# Fitting a nanobody to an acyl carrier protein

The surface this nanobody covers is a mostly helical patch on an acyl carrier protein from unclassified Acidobacteriota. Leucines and a valine form its greasy middle, with acidic and a few basic side chains around them.

Target sequence: MNADEIRTAIRKSVNRITGVAADDIRDTSSYRDDLGLDSLSMLELTVDIEYAFKIKVPEERLATIKTVNDTIQLVQEFLPAQA

Starting nanobody: QVQLVETGGGLVQPGGSLKLSCAASGSISSMSRVGWYRQAPGKQRELVATMLRGGRTYSEDSVKGRFTISRDNAKNTVYLQMNSLKPEDTAVYYCNAVLLDYGRVDYWGQGTQVTVSS

Folding the sequences together gives this model.
């Protein structure tokens, strides 16, 4: 699964949660400061991503997710290696 | 359509406990999240605790460690165990279920009154 597929899924989830157009969501966008997600919305995003990619993110890693890029890197870390 | 019915509210002294139940007419396990909101007089309705698909839970800071959300999928019932109750917990408590698969759909119960007073 490449970064573009992950980015697309994140953008879709953020658009559904916030209404921000997917094209306005950049890898450097801060969820809290730029996109306005609160704590519950961050958890909803996490659950969307876990469902989409069949991964489970440890609770302690959730605080490390500040930007879209952080999320892309996290998902890549937890995805199975490409065969 | 899903109907939600809350029970278990009442009058309790500070420090006491109550367990709220929310019986659903449809499958709770298919919902994106299920949980509890509350509304005190003159305040906006606020989230208390919710359980998301996959079992993750979220609770407001003011109730963490005191309130526990759980569910029984066989009974289509969501519970809120409320311990160490304070007068600030006085509110109408609403059961809520959210389906996000095709846009957001919220289901709400009618509410049950919880009053914490000497």
């Amino acid at each position: 699964m490449n970064a573009d597929e992950i980015r697309t899924a994140i953008r879709k989830s953020v658009n559904r949660i916030t209404g921000v157009a997917a094209d306005d969501i950049r890898d450097t966008s801060s969820y809290r400061d730029d996109l306005g997600l609160d704590s519950l919305s961050m958890l909803e995003l996490t659950v969307d991503i876990e469902y989409a990619f069949k991964i489970k993110v440890p609770e302690e890693r959730l605080a490390t997710i500040k930007t879209v890029n952080d999320t892309i890197q996290l998902v890549q870390e937890f995805l199975p290696a490409q065969a | 359509q899903v109907q939600l019915v809350e029970t278990g509210g009442g009058l309790v002294q500070p420090g006491g406990s109550l367990k709220l139940s929310c019986a659903a007419s449809g499958s709770i396990s298919s919902m994106s999240r299920v949980g509890w909101y509350r509304q005190a007089p003159g305040k906006q309705r606020e989230l208390v605790a919710t359980m998301l698909r996959g079992g993750r839970t979220y609770s407001e800071d003011s109730v963490k460690g005191r309130f526990t959300i759980s569910r029984d999928n066989a009974k289509n019932t969501v519970y809120l165990q409320m311990n160490s109750l304070k007068p600030e917990d006085t509110a109408v408590y609403y059961c809520n279920a959210v389906l996000l698969d095709y846009g957001r759909v919220d289901y709400w119960g009618q509410g049950t009154q919880v009053t914490v007073s000497s």

Every structure and binding outcome here comes from prediction, and none has been measured. Residues are numbered sequentially along each chain, not by an antibody scheme.

At the start, the binder's Leu52, Arg56 and Tyr58, in its second binding loop (CDR2), lie along the target helix bearing Leu40, Leu43 and Val47. Binder Arg33 in CDR1 and framework Leu47 also meet target Leu40, while Leu100 in CDR3 touches target Arg16. Each candidate makes two swaps in the incumbent, the best binder so far.

## Glycine 103 to alanine, arginine 104 to tryptophan

Problem: Would I regret ordering these swaps, binding-wise?

Solution: Probably; predicted binding gets far worse. Neither CDR3 residue has a steady target contact beforehand, yet the candidate cannot be placed reliably. The contacts do not explain the loss.

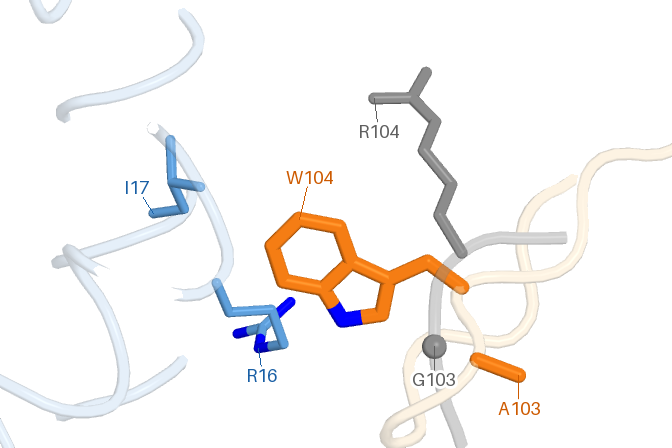
Arginine 104 to tryptophan and glycine 103 to alanine, overlaid on the earlier pose near target Arg16 and Ile17, with old side chains gray, new ones orange and target residues blue. The close-ups each come from a single predicted structure, whose polar contacts are dashed; the text counts only contacts that most of the models share.

## Leucine 52 to glycine, arginine 56 to phenylalanine

Problem: What does this pair do to target engagement?

Solution: Engagement is predicted to weaken. In the incumbent, Leu52 rests on target Leu43, Glu44 and Val47, while Arg56 forms salt bridges with target Glu50 and Glu59. The candidate has no dependable placement, plausibly because it gives up both packing and charge pairing.

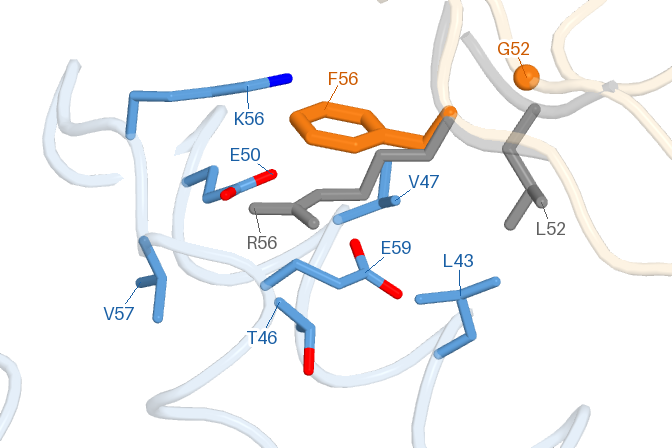
Arginine 56 to phenylalanine and leucine 52 to glycine, overlaid on the earlier pose near target Leu43, Val47, Glu50 and Glu59.

## Arginine 33 to isoleucine, arginine 56 to histidine

Problem: Does this candidate help, hurt or make no difference?

Solution: It hurts predicted binding badly. Binder Arg33 normally lies against target Leu40 and pairs with Glu44. Isoleucine is uncharged and histidine mostly so, and the lost attraction may be why no clear binding arrangement emerges.

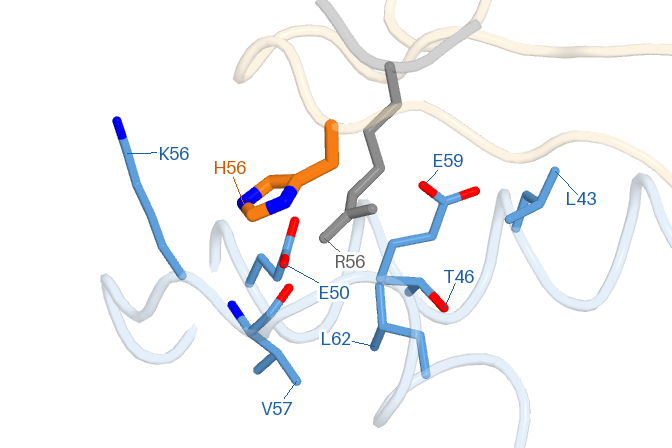
Arginine 56 to histidine, beside target Glu50, Val57 and Glu59.

## Arginine 56 to tryptophan, tyrosine 58 to glycine

Problem: Is this an order I would regret?

Solution: Probably; modelled binding is much worse, and the pose is uncertain. Tryptophan cannot replace the arginine's salt bridges, and glycine removes the ring that sits on target Ser39 and Leu40. Either loss could be responsible.

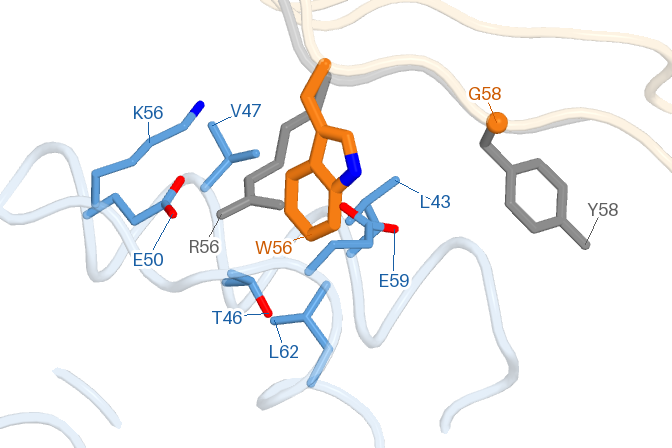
Arginine 56 to tryptophan and tyrosine 58 to glycine, overlaid on the earlier pose near target Leu43, Glu50 and Glu59.

## Arginine 33 to threonine, arginine 56 to tyrosine

Problem: How should target engagement respond?

Solution: Expect far weaker engagement. The model finds no convincing fit. Both new side chains can make hydrogen bonds, but polarity alone seems a poor substitute for the arginines' pairing with target Glu44, Glu50 and Glu59.

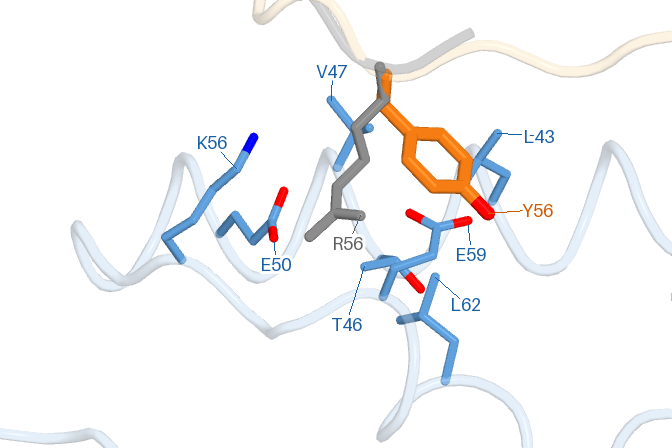
Arginine 56 to tyrosine, overlaid on the earlier pose near target Glu50 and Glu59.

## Leucine 52 to histidine, tyrosine 58 to methionine

Problem: Helpful, harmful or neutral?

Solution: Very harmful, by prediction. The original residues cover the target helix from Ser39 to Val47, and the candidate has no settled position there. A polar histidine may suit that greasy surface poorly, and methionine lacks tyrosine's flat ring.

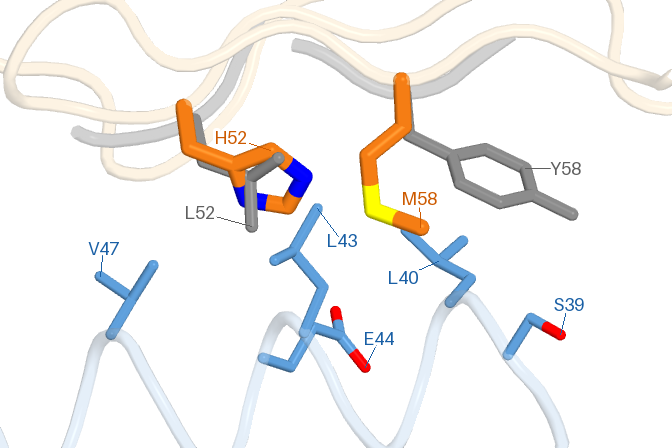
Leucine 52 to histidine and tyrosine 58 to methionine, overlaid on the earlier pose near target Leu40, Leu43 and Val47.

## Arginine 53 to serine, leucine 100 to phenylalanine

Problem: Would I be sorry to have ordered this pair?

Solution: Probably; computed binding falls sharply, leaving no trustworthy pose. Binder Arg53 only grazes target Val47, and Leu100 leans on target Arg16. Such modest contacts do not readily explain so large a loss.

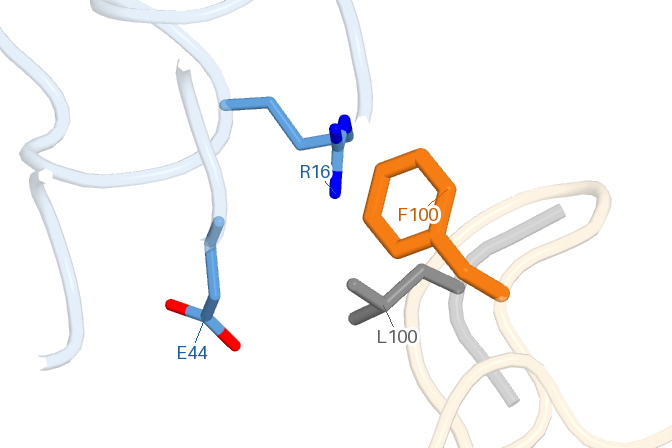
Leucine 100 to phenylalanine, overlaid on the earlier pose near target Arg16 and Glu44.

## Serine 32 to arginine, valine 105 to threonine

Problem: What follows for target engagement?

Solution: Stronger engagement is predicted, and both swaps enter the incumbent. Binder Ser32 has no steady partner, but arginine reaches from CDR1 to target Glu44 and Asp48, despite the nearby positive charge of target Arg16. The backbone of binder Gly54 gains a hydrogen bond to target Tyr51, while binder Leu100 loses its contact. Position 105 stays off the interface, so the new salt bridges are the likelier cause.

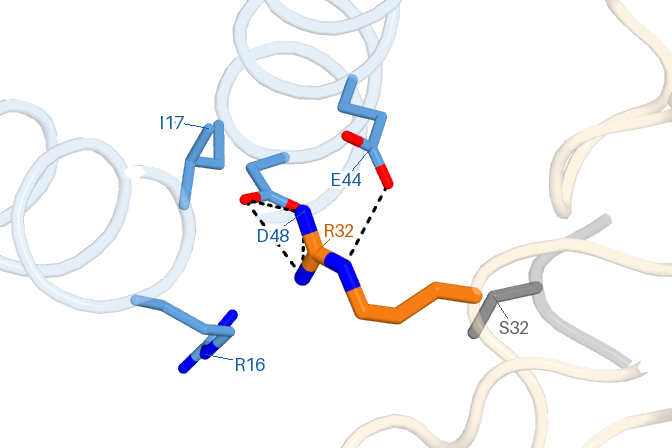
Serine 32 to arginine, beside target Arg16, Glu44 and Asp48.

## Arginine 32 to serine, tyrosine 102 to phenylalanine

Problem: Do these swaps help, hurt or change nothing?

Solution: They hurt predicted binding. Serine merely brushes target Glu44, so position 32's salt bridges vanish, and the hydrogen bond to target Tyr51 goes too. Neither ring at binder position 102 makes steady contact, which again points to Arg32.

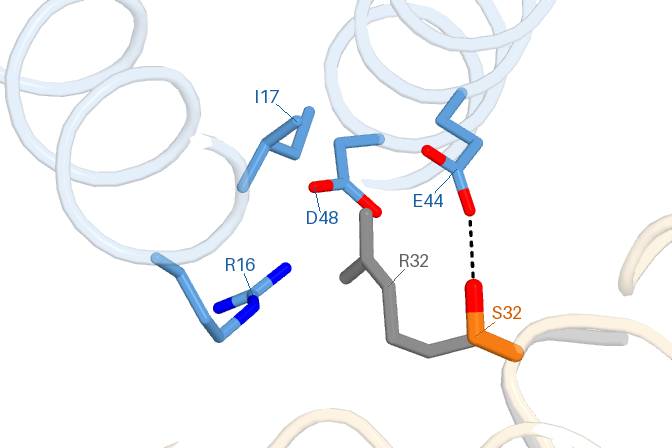
Arginine 32 to serine, beside target Glu44 and Asp48.

## Tyrosine 58 to leucine, leucine 100 to lysine

Problem: Would ordering this candidate be cause for regret?

Solution: Probably; modelled binding gets worse. Binder Tyr58 now spans target Ser39, Leu40 and Leu43, whereas leucine misses Leu43. The bond to target Tyr51 also disappears. Position 100 has no steady contact either way, so reduced helix coverage is a reasonable suspect.

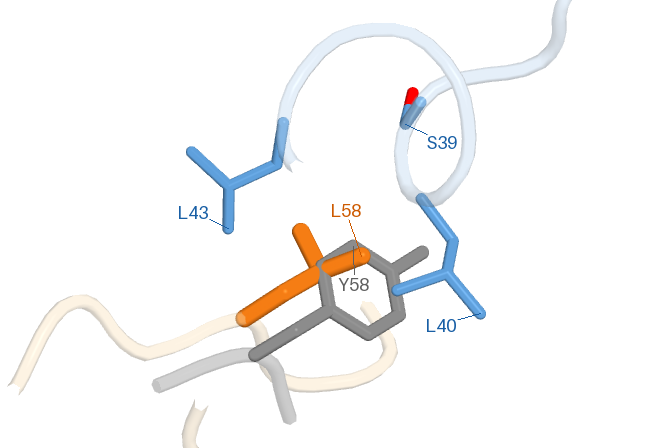
Tyrosine 58 to leucine, beside target Ser39, Leu40 and Leu43.

## Arginine 32 to lysine, threonine 50 to glycine

Problem: What would you predict for engagement?

Solution: It is computed to be far weaker. Lysine keeps the bridge to target Glu44 but not Asp48, and binder position 50 only skims target Leu40 before and after. The binder gains contacts with target Asp38 and Ser41 while losing Tyr51 and Val57, suggesting a shifted pose. Arginine's broad, forked tip may matter beyond its charge, though glycine could also loosen CDR2.

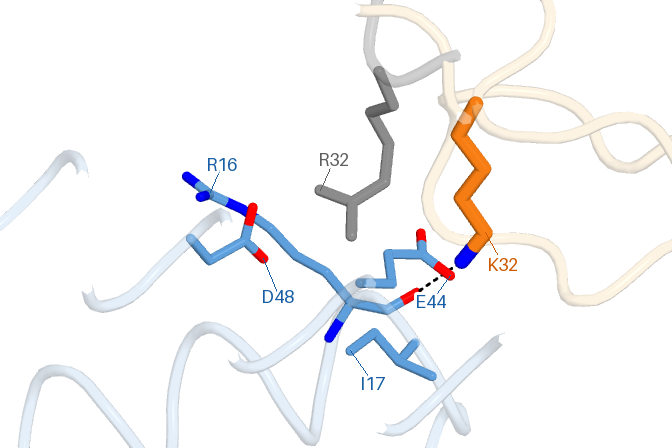
Arginine 32 to lysine, beside target Glu44 and Asp48.

## Arginine 56 to phenylalanine, aspartate 101 to glutamate

Problem: Is this pair a help, a hindrance or neither?

Solution: A large hindrance to predicted binding, with no reliable placement. Binder Asp101 has no steady contact, and its swap keeps the charge. Suspicion falls on phenylalanine, which can neither pair with target Glu50 and Glu59 nor replace arginine's hydrogen bond to the target's Val57 backbone.

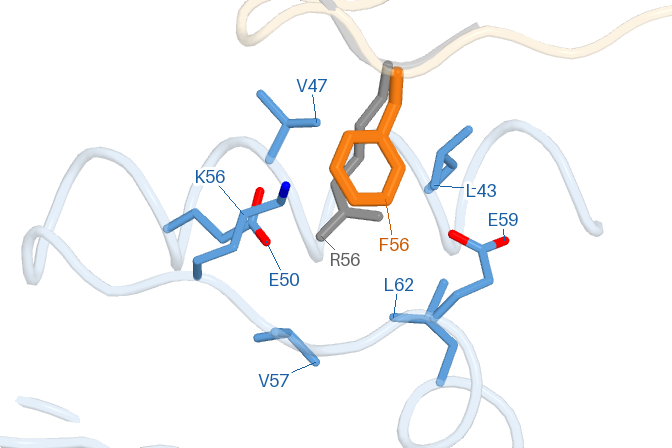
Arginine 56 to phenylalanine, overlaid on the earlier pose near target Glu50, Val57 and Glu59.

## Arginine 32 to glutamine, arginine 33 to lysine

Problem: Binding-wise, would I regret this one?

Solution: Probably; expected binding is far worse, and the fit becomes unclear. Both binder arginines pair with target Glu44, and Arg32 also holds target Asp48. Removing one charge and reshaping the other likely disrupts this network.

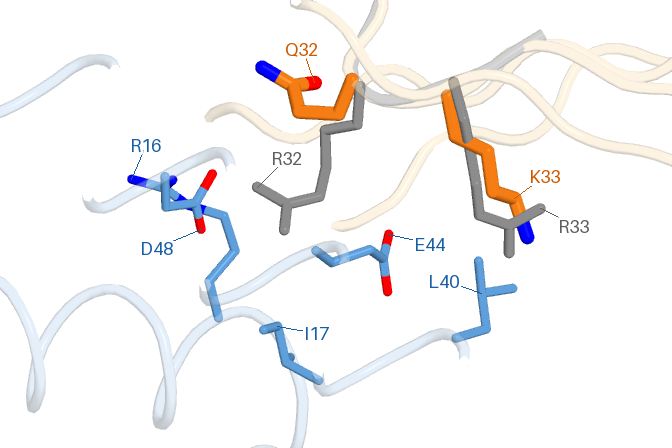
Arginine 32 to glutamine and arginine 33 to lysine, overlaid on the earlier pose near target Leu40, Glu44 and Asp48.

## Leucine 100 to glutamate, glycine 103 to alanine

Problem: Where does this candidate take target engagement?

Solution: Predicted engagement strengthens, and both swaps are carried forward. Their own contacts do not explain it: binder Glu100 approaches the like charge of target Asp48, and Ala103 has no steady partner. However, binder Tyr102 now rests on target Arg16, and the backbone of binder Asp101 hydrogen-bonds to it, so CDR3 may have settled into a more useful shape.

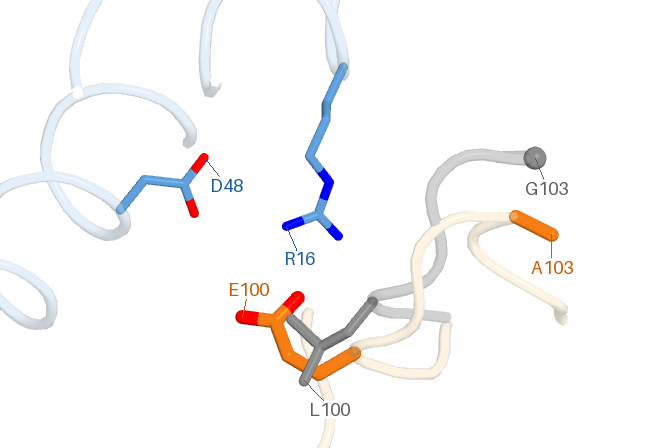
Leucine 100 to glutamate and glycine 103 to alanine, near target Arg16 and Asp48.

## Arginine 104 to tryptophan, aspartate 106 to asparagine

Problem: How would you rate these swaps: helpful, harmful or neutral?

Solution: Helpful, by prediction, and both join the incumbent. Binder Arg104's hydrogen bond to the target's Arg16 backbone gives way to a broad ring lying on Arg16 and Ile17, plausibly burying more nonpolar surface. Binder Tyr102 stops packing there and takes over backbone hydrogen bonding from Asp101. Position 106 makes no steady contact.

Trp104 and Ala103 together fare far worse in the first candidate, so their value appears to depend on the surrounding sequence.

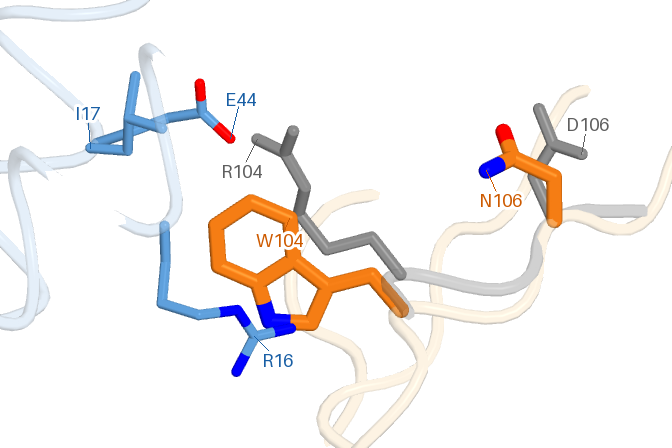
Arginine 104 to tryptophan and aspartate 106 to asparagine, with target Arg16, Ile17 and Glu44.

## Arginine 32 to valine, tyrosine 102 to glutamine

Problem: Is this a pair I would wish I had not ordered?

Solution: Probably; computed binding drops steeply, with no credible pose. Short, neutral valine cannot bridge target Glu44 and Asp48. Binder Tyr102 bonds to target Arg16 through its backbone, which glutamine could in principle preserve, though that swap may contribute.

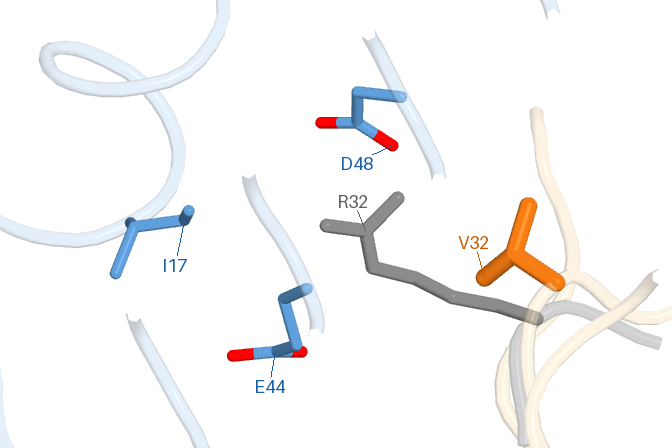
Arginine 32 to valine, beside target Ile17, Glu44 and Asp48.

## Leucine 52 to phenylalanine, tryptophan 104 to tyrosine

Problem: What is the consequence for engagement?

Solution: The prediction is weaker engagement. Binder Phe52 keeps leucine's contacts and adds target Leu40, which binder Leu47 also touches, and binder Asp101 regains its backbone bond. But Tyr104 retains only target Arg16, losing Ile17. That loss, or crowding by phenylalanine, may outweigh the added contacts.

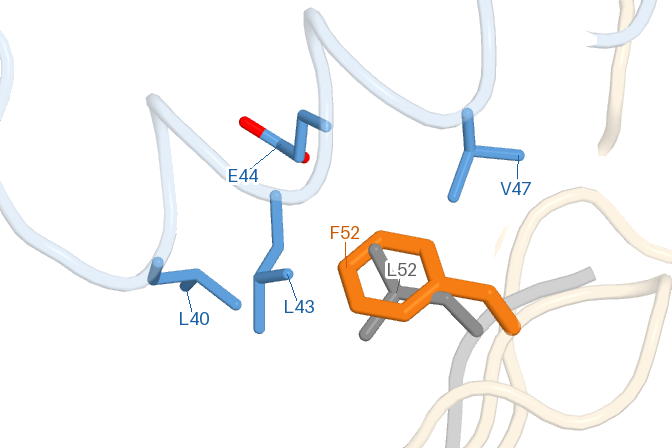
Leucine 52 to phenylalanine, beside target Leu40, Leu43, Glu44 and Val47.

## Arginine 56 to leucine, tyrosine 58 to histidine

Problem: Does this pair help, hurt or leave binding alone?

Solution: It hurts modelled binding greatly. Binder His58 touches the same residues as tyrosine. Leu56 settles on target Leu43 but gives up the links to Glu50, Glu59 and Val57, which is the likelier source of the damage.

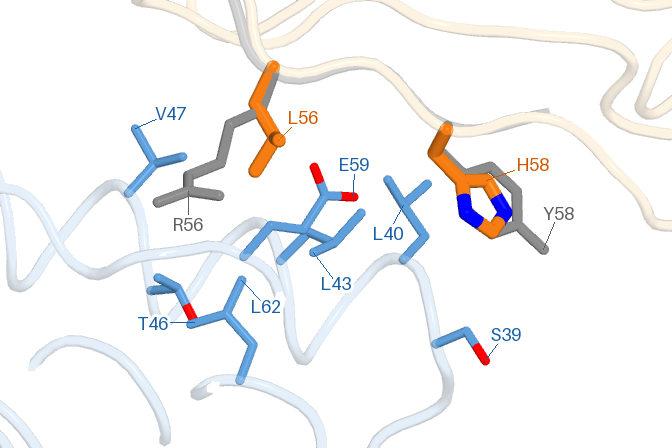
Arginine 56 to leucine and tyrosine 58 to histidine, beside target Ser39, Leu40, Leu43 and Glu59.

## Threonine 50 to isoleucine, tryptophan 104 to tyrosine

Problem: Would I regret putting this candidate on order?

Solution: Probably; predicted binding gets worse. Isoleucine turns a glancing touch on target Leu40 into packing, but binder Tyr104 again misses target Ile17. Both candidates with this tyrosine lose, suggesting that the larger ring matters, though neither isolates it.

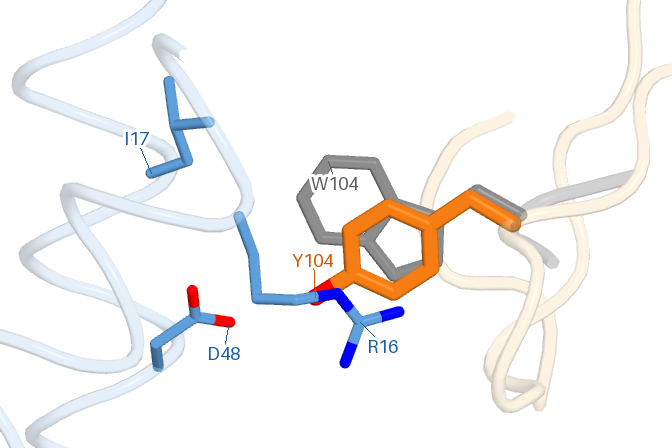
Tryptophan 104 to tyrosine, beside target Arg16, Ile17 and Asp48.

## What this target wants from a binder

The best design carries serine 32 to arginine, leucine 100 to glutamate, glycine 103 to alanine, arginine 104 to tryptophan, valine 105 to threonine and aspartate 106 to asparagine. It is predicted to bind far better than the start, with a confidently modelled interface.

Final nanobody: QVQLVETGGGLVQPGGSLKLSCAASGSISSMRRVGWYRQAPGKQRELVATMLRGGRTYSEDSVKGRFTISRDNAKNTVYLQMNSLKPEDTAVYYCNAVLEDYAWTNYWGQGTQVTVSS

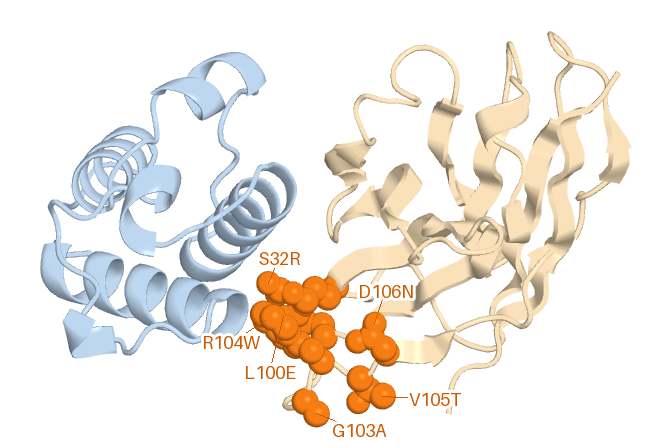
The whole final complex, with the target pale blue, the binder pale orange and side chains that differ from the start as orange spheres.

The predictions favor arginines facing the target's acids: binder Arg32 for Glu44 and Asp48, binder Arg33 for Glu44, and binder Arg56 for Glu50 and Glu59. Every candidate replacing one of them loses, even with lysine at 32 or 33.

On the greasy helix, they favor binder Leu52 and Tyr58 covering target Leu40, Leu43 and Val47. At target Arg16 and Ile17, they favor a large aromatic, binder Trp104, though only alongside the other retained swaps. Binder backbone bonds, from Gly54 to target Tyr51 and from Tyr102 to target Arg16, support the edges.

Because the swaps come in pairs, these individual roles remain inferences. The predictions argue against trading the salt-bridging arginines for neutral side chains, trimming the helix-covering residues to glycine, or adding packing on target Leu40 at the cost of the tryptophan's reach to target Ile17.